Fitting a nanobody to regX3

This site on the bacterial sensory transduction protein regX3 mixes greasy side chains with charged and polar ones across helices and loops. A binder has to cover nonpolar surface while compensating any polar group that it takes away from water.

Target sequence: MGPPRVLIVEDEPNIVLSLEFLMKKAGLETEVVRDGRAALARLDGEPADVVILDLMLPGVDGFEILRELRSRPGWSQTRVVVLTARGRQNERERGLELGADDYVTKPFSTRELLERVKALLAGGADG

Starting nanobody: QVQLVESGGGLVQPGGSLRLSCVASGFSISSSSVYILGWFRQAPGKEREGLSLIDAADGDDTSYSDSVKGRFTISRDNAKNTVYLQMNSLKPEDTAVYYCVAMRYIRGYDEYYWGQGTQVTVSS

Predicted structure:
Amino acid sequence: MGPPRVLIVEDEPNIVLSLEFLMKKAGLETEVVRDGRAALARLDGEPADVVILDLMLPGVDGFEILRELRSRPGWSQTRVVVLTARGRQNERERGLELGADDYVTKPFSTRELLERVKALLAGGADG
Amino acid sequence: QVQLVESGGGLVQPGGSLRLSCVASGFSISSSSVYILGWFRQAPGKEREGLSLIDAADGDDTSYSDSVKGRFTISRDNAKNTVYLQMNSLKPEDTAVYYCVAMRYIRGYDEYYWGQGTQVTVSS
């Protein structure tokens, strides 16, 4: 009904600001959660269309957030892009096994991430 | 040496206007590597807030946060290597340190450059 919703789970200020700004400019609604416990609590709310999930959040295992997201029927259509650190190959593989739709390593291009999000939104349910 | 230097801040009455300038050195703001030019602010005790962007990779489209839309105008002068923020109809809530930012796409990554900030105070 309304514009597609992107939940950004990320605590790095520069990344959050550029993602919010560029995604809103692209016609997407954004919501930011900067802490892993808040991210887990947010899963009790209305599902987003896309989640951008930083696996490197302090305090909470990012894989736990992904596992919890995928265990919830209301979030079954949600597309998930995980952000990983360079040199963390096991995190990338594990995220895809747990149901992430795509991954991006830091550092990255914000515009390239936006294009991946748009592609996931356009790809539809055949995922 | 890449540097952004803001100026034009100061004390202004509610309803007044200021024009902020951000002079870049060490790179050209018209370079094809420049992706975003913008203005942010941070009020005491609050998070840094994005205000306005020029999308230099997409025909110089501009965008504004809801809090400043209609009151603030971003622009640039490539010959002076300068980005501007025209601020009209200022309110006490606009009191903050204002920062210029540039985002460049270099060697496959975004790189962010920030100025040191300029204080704007709107006294009631």

All structures and outcomes here are computed rather than measured, with each effect reflecting how a model rates the predicted interface. Numbering runs sequentially along each chain, not by an antibody scheme. Each step changes the baseline, the best nanobody so far.

Step 1. What do Y109P and Y112F do in CDR3?

Result: The pair is predicted to be damaging. In the baseline, binder Tyr109 hydrogen bonds to the target's Arg86 and rests on its Pro107, while binder Tyr112 lies against target Asn14 and hydrogen bonds to Ser18 and Thr110. The variant cannot be placed reliably, so lost hydroxyls and a loop constrained by proline are only possible causes. Neither change is kept.

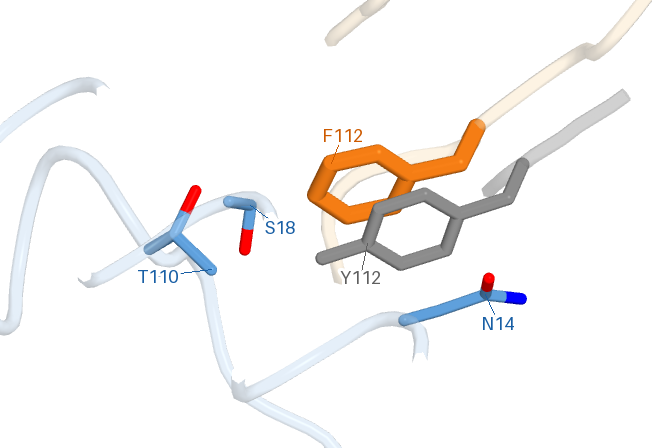
Y112F, with the old side chain gray, the new one orange, and target Asn14, Ser18 and Thr110 blue. The close-ups each come from a single predicted structure, whose polar contacts are dashed; some don't hold up in repeat predictions, and the text doesn't count them.

Step 2. How does the nanobody take Y35L and M103L?

Result: They are predicted to be tolerated, and the baseline stays. In CDR1, Leu35 only grazes the target's Arg111, which the tyrosine leaned on, and CDR3 position 103 remains marginal. Elsewhere, packing gained on target Leu17 and Phe21 may offset other losses.

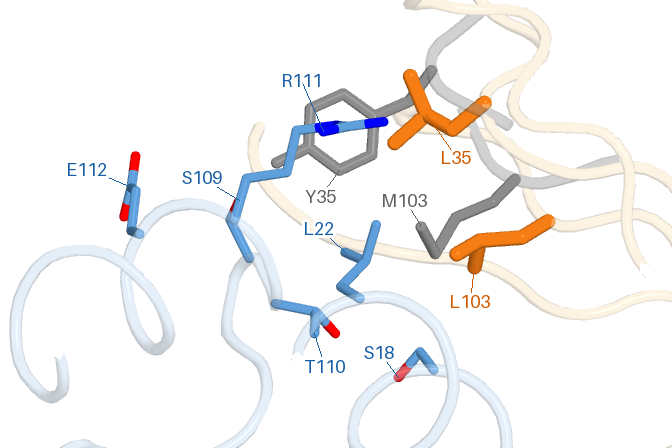
Y35L and M103L with target Ser18, Leu22, Ser109, Thr110, Arg111 and Glu112.

Step 3. What follows from D61W, Y109E and Y112H?

Result: Predicted binding is about the same, so the baseline stands. In CDR2, Trp61 replaces a salt bridge to target Lys25 with packing. Binder Glu109 and His112 give up the tyrosines' hydrogen bonds, but new packing on target Phe21 and Leu22 may compensate.

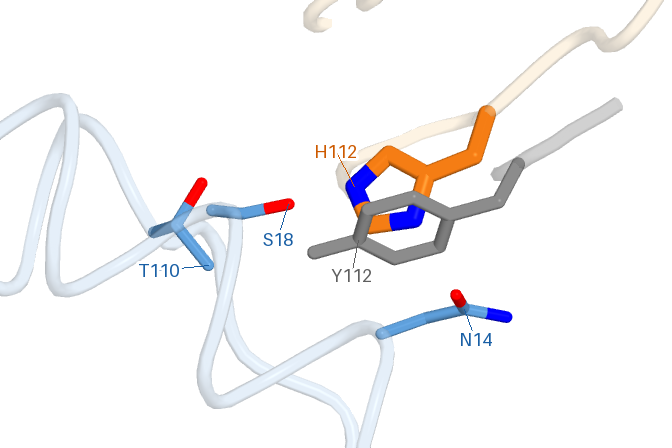
Y112H beside target Asn14, Ser18 and Thr110.

Step 4. How do L53F, Y109L and Y112S fare?

Result: This variant is predicted to bind more weakly and is dropped. It enlarges CDR2 Leu53, which sat against target Phe21, and removes both tyrosines' rings. No dependable complex emerges, so contacts cannot show which change matters.

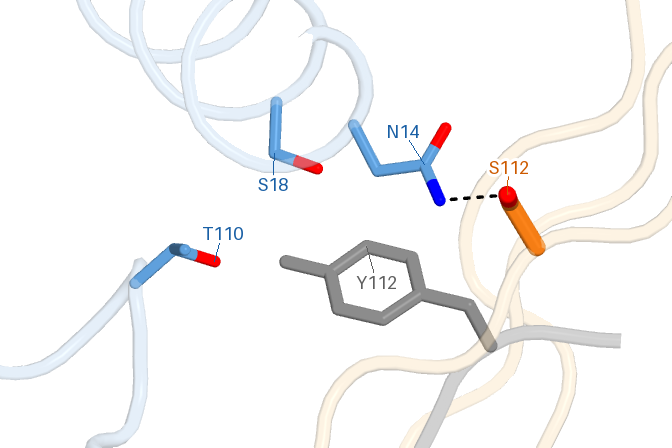
Y112S with target Asn14, Ser18 and Thr110.

Step 5. What is the effect of Y35A, M103I and Y109R?

Result: The set is predicted to be tolerated, but is not carried forward. Binder Ala35 nearly loses touch with target Arg111, and binder Ile103 stays peripheral. The binder's Arg109 puts a positive charge near target Arg86 where there was a hydrogen bond, a cost perhaps balanced by lying along target Pro107 and Phe108.

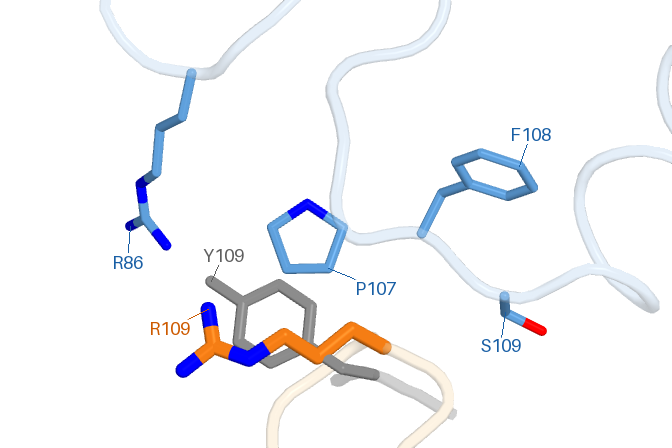
Y109R among target Arg86, Pro107, Phe108 and Ser109.

Step 6. What happens with D110Y and Y112F?

Result: Weaker binding is predicted, and the baseline holds. Binder Asp110 made a main-chain hydrogen bond with target Phe108 and bonded to both backbone and side chain of target Thr110. A bulky tyrosine plausibly fits this polar niche poorly. However, the variant's placement is uncertain, and Y112F also removes a partner of Thr110.

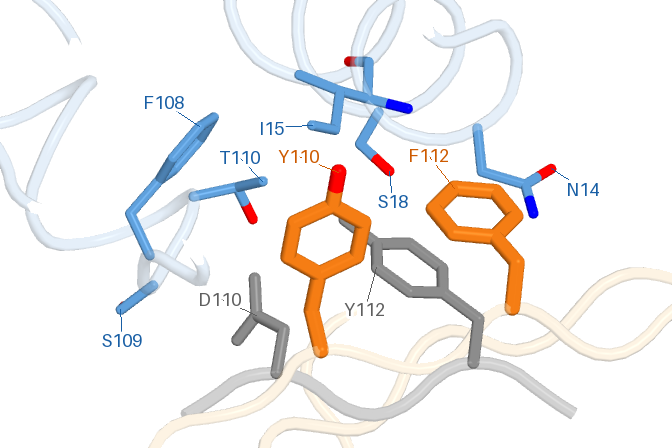
D110Y and Y112F with target Asn14, Ile15, Ser18, Phe108, Ser109 and Thr110.

Step 7. Where do D61F and M103I lead?

Result: The design is predicted to bind more tightly and becomes the baseline. Binder position 61 trades its salt bridge with target Lys25 for packing on that lysine and target Phe21. An aromatic ring suits both another ring and lysine's hydrocarbon stem. Binder Ile103 only brushes the helix, while binder Ile36 gains contact with Phe21. D61F seems the likelier contributor, though it is not tested alone.

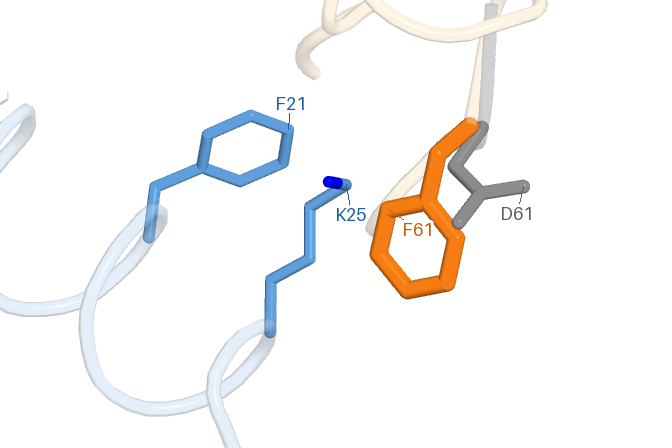
D61F near target Phe21 and Lys25, with the old binder laid onto the new pose.

Step 8. What does Y35G do by itself?

Result: It is predicted to be advantageous and is kept. Binder Tyr35 lay against target Leu22 and Arg111 and bonded to the arginine's backbone. Gly35 hydrogen bonds to Arg111 through its own backbone, and neighbouring Ile36 now reaches Leu22. Removing the side chain may let CDR1 settle more comfortably against the target.

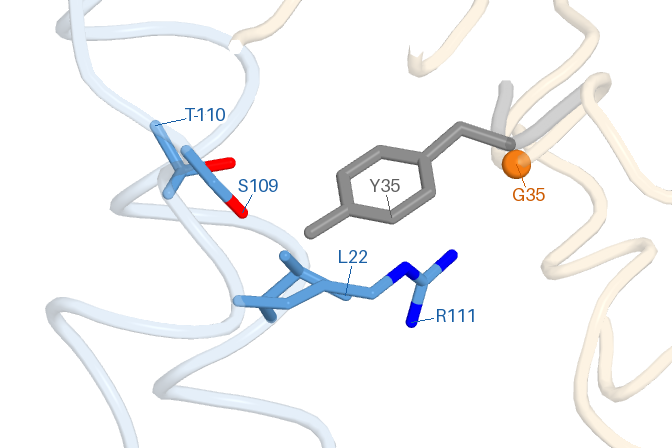
Y35G with target Leu22, Ser109, Thr110 and Arg111.

Step 9. How does L53M fare alone?

Result: The change is predicted to be damaging, so the leucine stays. Binder Met53 keeps the contact with target Phe21 and extends to target Leu17. The contacts do not explain the loss: touching more of the target is not automatically better.

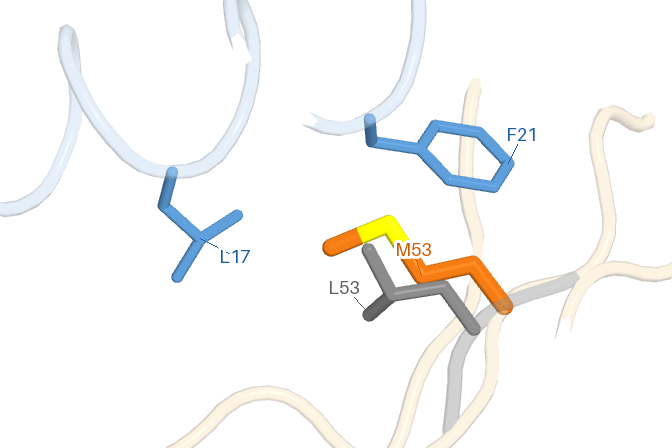
L53M beside target Leu17 and Phe21.

Step 10. What comes of D55G, F61Y and G108N?

Result: The variant is predicted to bind far more weakly and is discarded. In CDR2, Asp55 formed salt bridges with target Lys25 and Arg111, which glycine cannot do, and the bond from binder Gly35 to Arg111 also disappears. Binder Tyr61 still covers Lys25, and binder Asn108 adds a main-chain bond to target Ser109. Losing the acid between two positive charges is the most plausible cause, though it is not isolated.

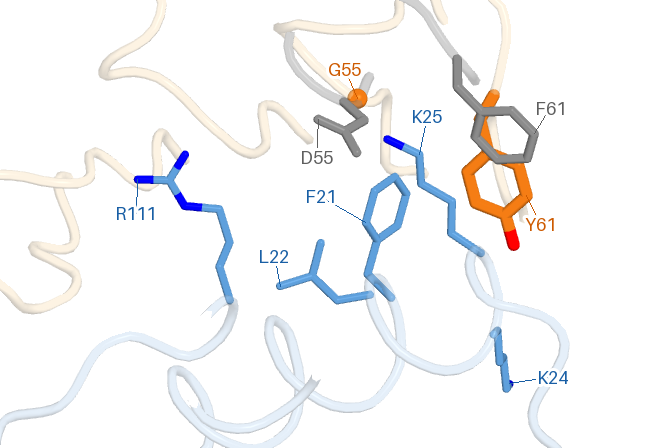
D55G and F61Y with target Phe21, Leu22, Lys24, Lys25 and Arg111.

Step 11. How do G35E, A56I and F61D affect the design?

Result: Together they are predicted to be damaging, and none is retained. Binder Glu35 exchanges the backbone bond to target Arg111 for a salt bridge, and binder Asp61 pairs with target Lys25. Position 56 of the binder makes no lasting contact either way. Charged groups are costly to take out of water, so these bridges may not repay the loss of the glycine and the ring.

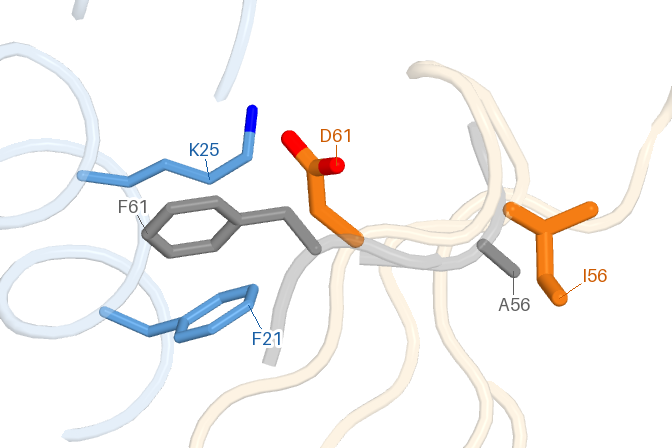
F61D and A56I with target Phe21 and Lys25.

Step 12. What about D58M, Y105F and Y109A?

Result: The nanobody is predicted to bind more weakly, leaving the baseline in place. Binder position 58 loses its salt bridge to target Lys25. Lacking a hydroxyl, binder Phe105 leaves target Glu112 for Leu22 and Arg111, while binder Ala109 reaches target Pro107 but no longer Phe108. The binder's Gly35 and Asp55 also lose their polar links to Arg111, so the cost may be shared.

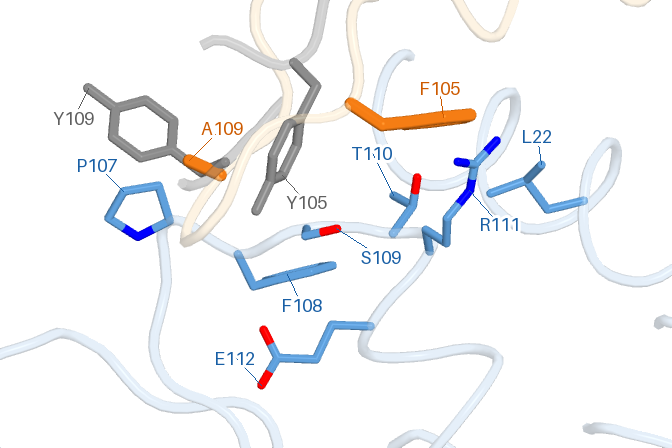
Y109A and Y105F with target Leu22 and the stretch from Pro107 to Glu112.

Step 13. What do A57L, Y105K and Y109W bring?

Result: The combination is predicted to be advantageous and forms the new baseline. In CDR2, Leu57 rests on target Arg111, which alanine hardly reached. Binder Lys105 turns a hydrogen bond with target Glu112 into a salt bridge, and binder Trp109 offers a broader ring to target Pro107 and Phe108. Each is chemically sensible, but their contributions cannot be separated.

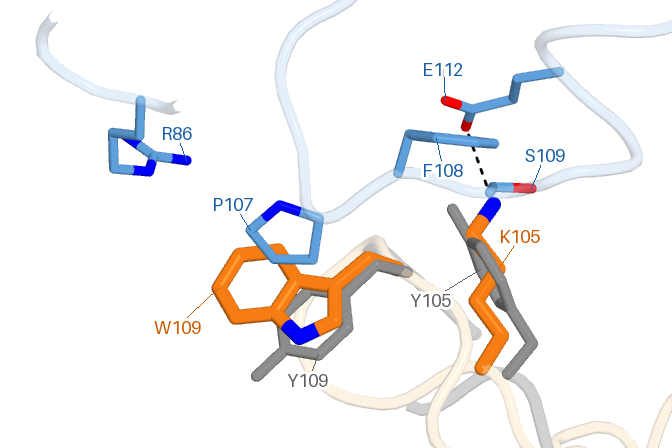
Y109W and Y105K with target Arg86, Pro107, Phe108, Ser109 and Glu112.

Step 14. How do L53M and V101L behave together?

Result: Tighter binding is predicted, and both enter the baseline. Binder Met53 again spans target Leu17 and Phe21, whereas CDR3 position 101 has no consistent target contact before or after. Binder Tyr112 even loses its hydrogen bond to target Ser18. The contacts leave the contrast with step 9 unexplained; Leu101 or the changes from step 13 may alter how the methionine fits.

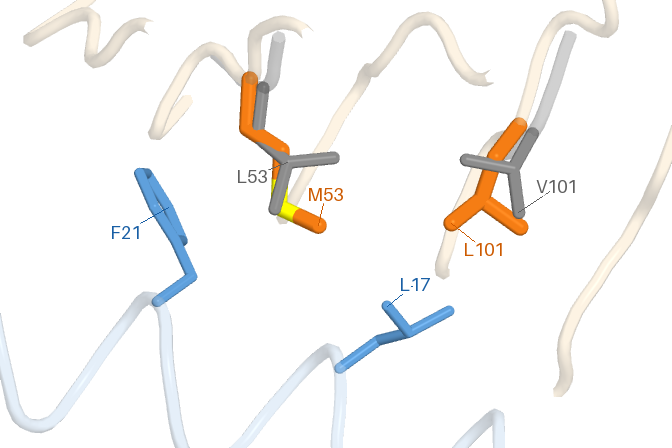
L53M and V101L with target Leu17 and Phe21.

Step 15. What is the outcome of L57A and I103L?

Result: The pair is predicted to be severely damaging and is rejected. Binder Ala57 largely withdraws from target Arg111, and binder Phe61 loses contact with target Phe21, although some polar contacts return elsewhere. Binder Leu103 skims target Ser18 as isoleucine did. Lost packing is a reasonable suspect, but an effect of side-chain shape at 103 cannot be excluded.

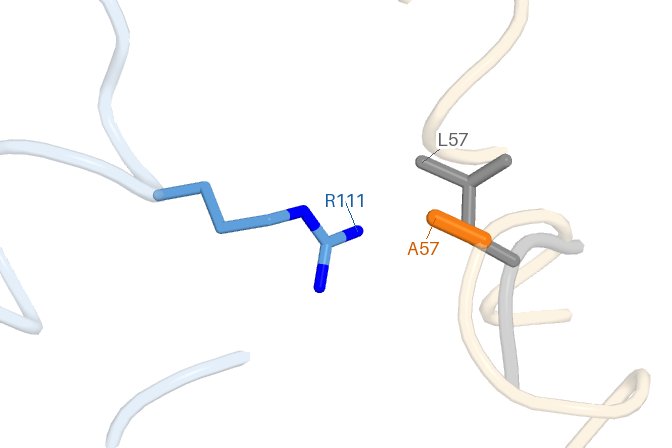
L57A beside target Arg111.

The best design comes from step 14 and is predicted to bind far more tightly than the start, with a confidently modelled interface. It carries Y35G, L53M, A57L, D61F, V101L, M103I, Y105K and Y109W.

Its sequence: QVQLVESGGGLVQPGGSLRLSCVASGFSISSSSVGILGWFRQAPGKEREGLSMIDALDGDFTSYSDSVKGRFTISRDNAKNTVYLQMNSLKPEDTAVYYCLAIRKIRGWDEYYWGQGTQVTVSS

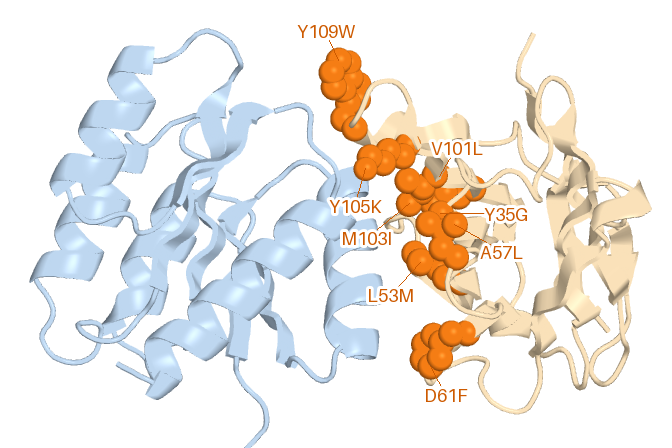
The whole final complex, with the target pale blue, the binder pale orange and side chains that differ from the start as orange spheres.

For this target, the predictions favor nonpolar cover over its Leu17, Phe21 and Leu22, supplied by binder Ile36, Phe40, Met53, Phe61 and Trp114, with methionine at 53 favored only in combination. Around target Lys25 and Arg111, they favor a mixture from the binder: acids at 55 and 58, an aromatic ring at 61, leucine at 57 and glycine at 35.

In CDR3, the favored arrangement is a large ring at 109 over target Pro107 and Phe108, a positive side chain at 105 facing target Glu112, aspartate at 110 bonding to target Thr110, and tyrosine at 112 beside target Asn14 and Ser18. Most of these preferences are inferred from grouped changes. With that caution, the predictions argue against removing the binder's acids at 55, 58 or 110, shrinking its Leu57, or putting acids at 35 and 61 simply to gain salt bridges.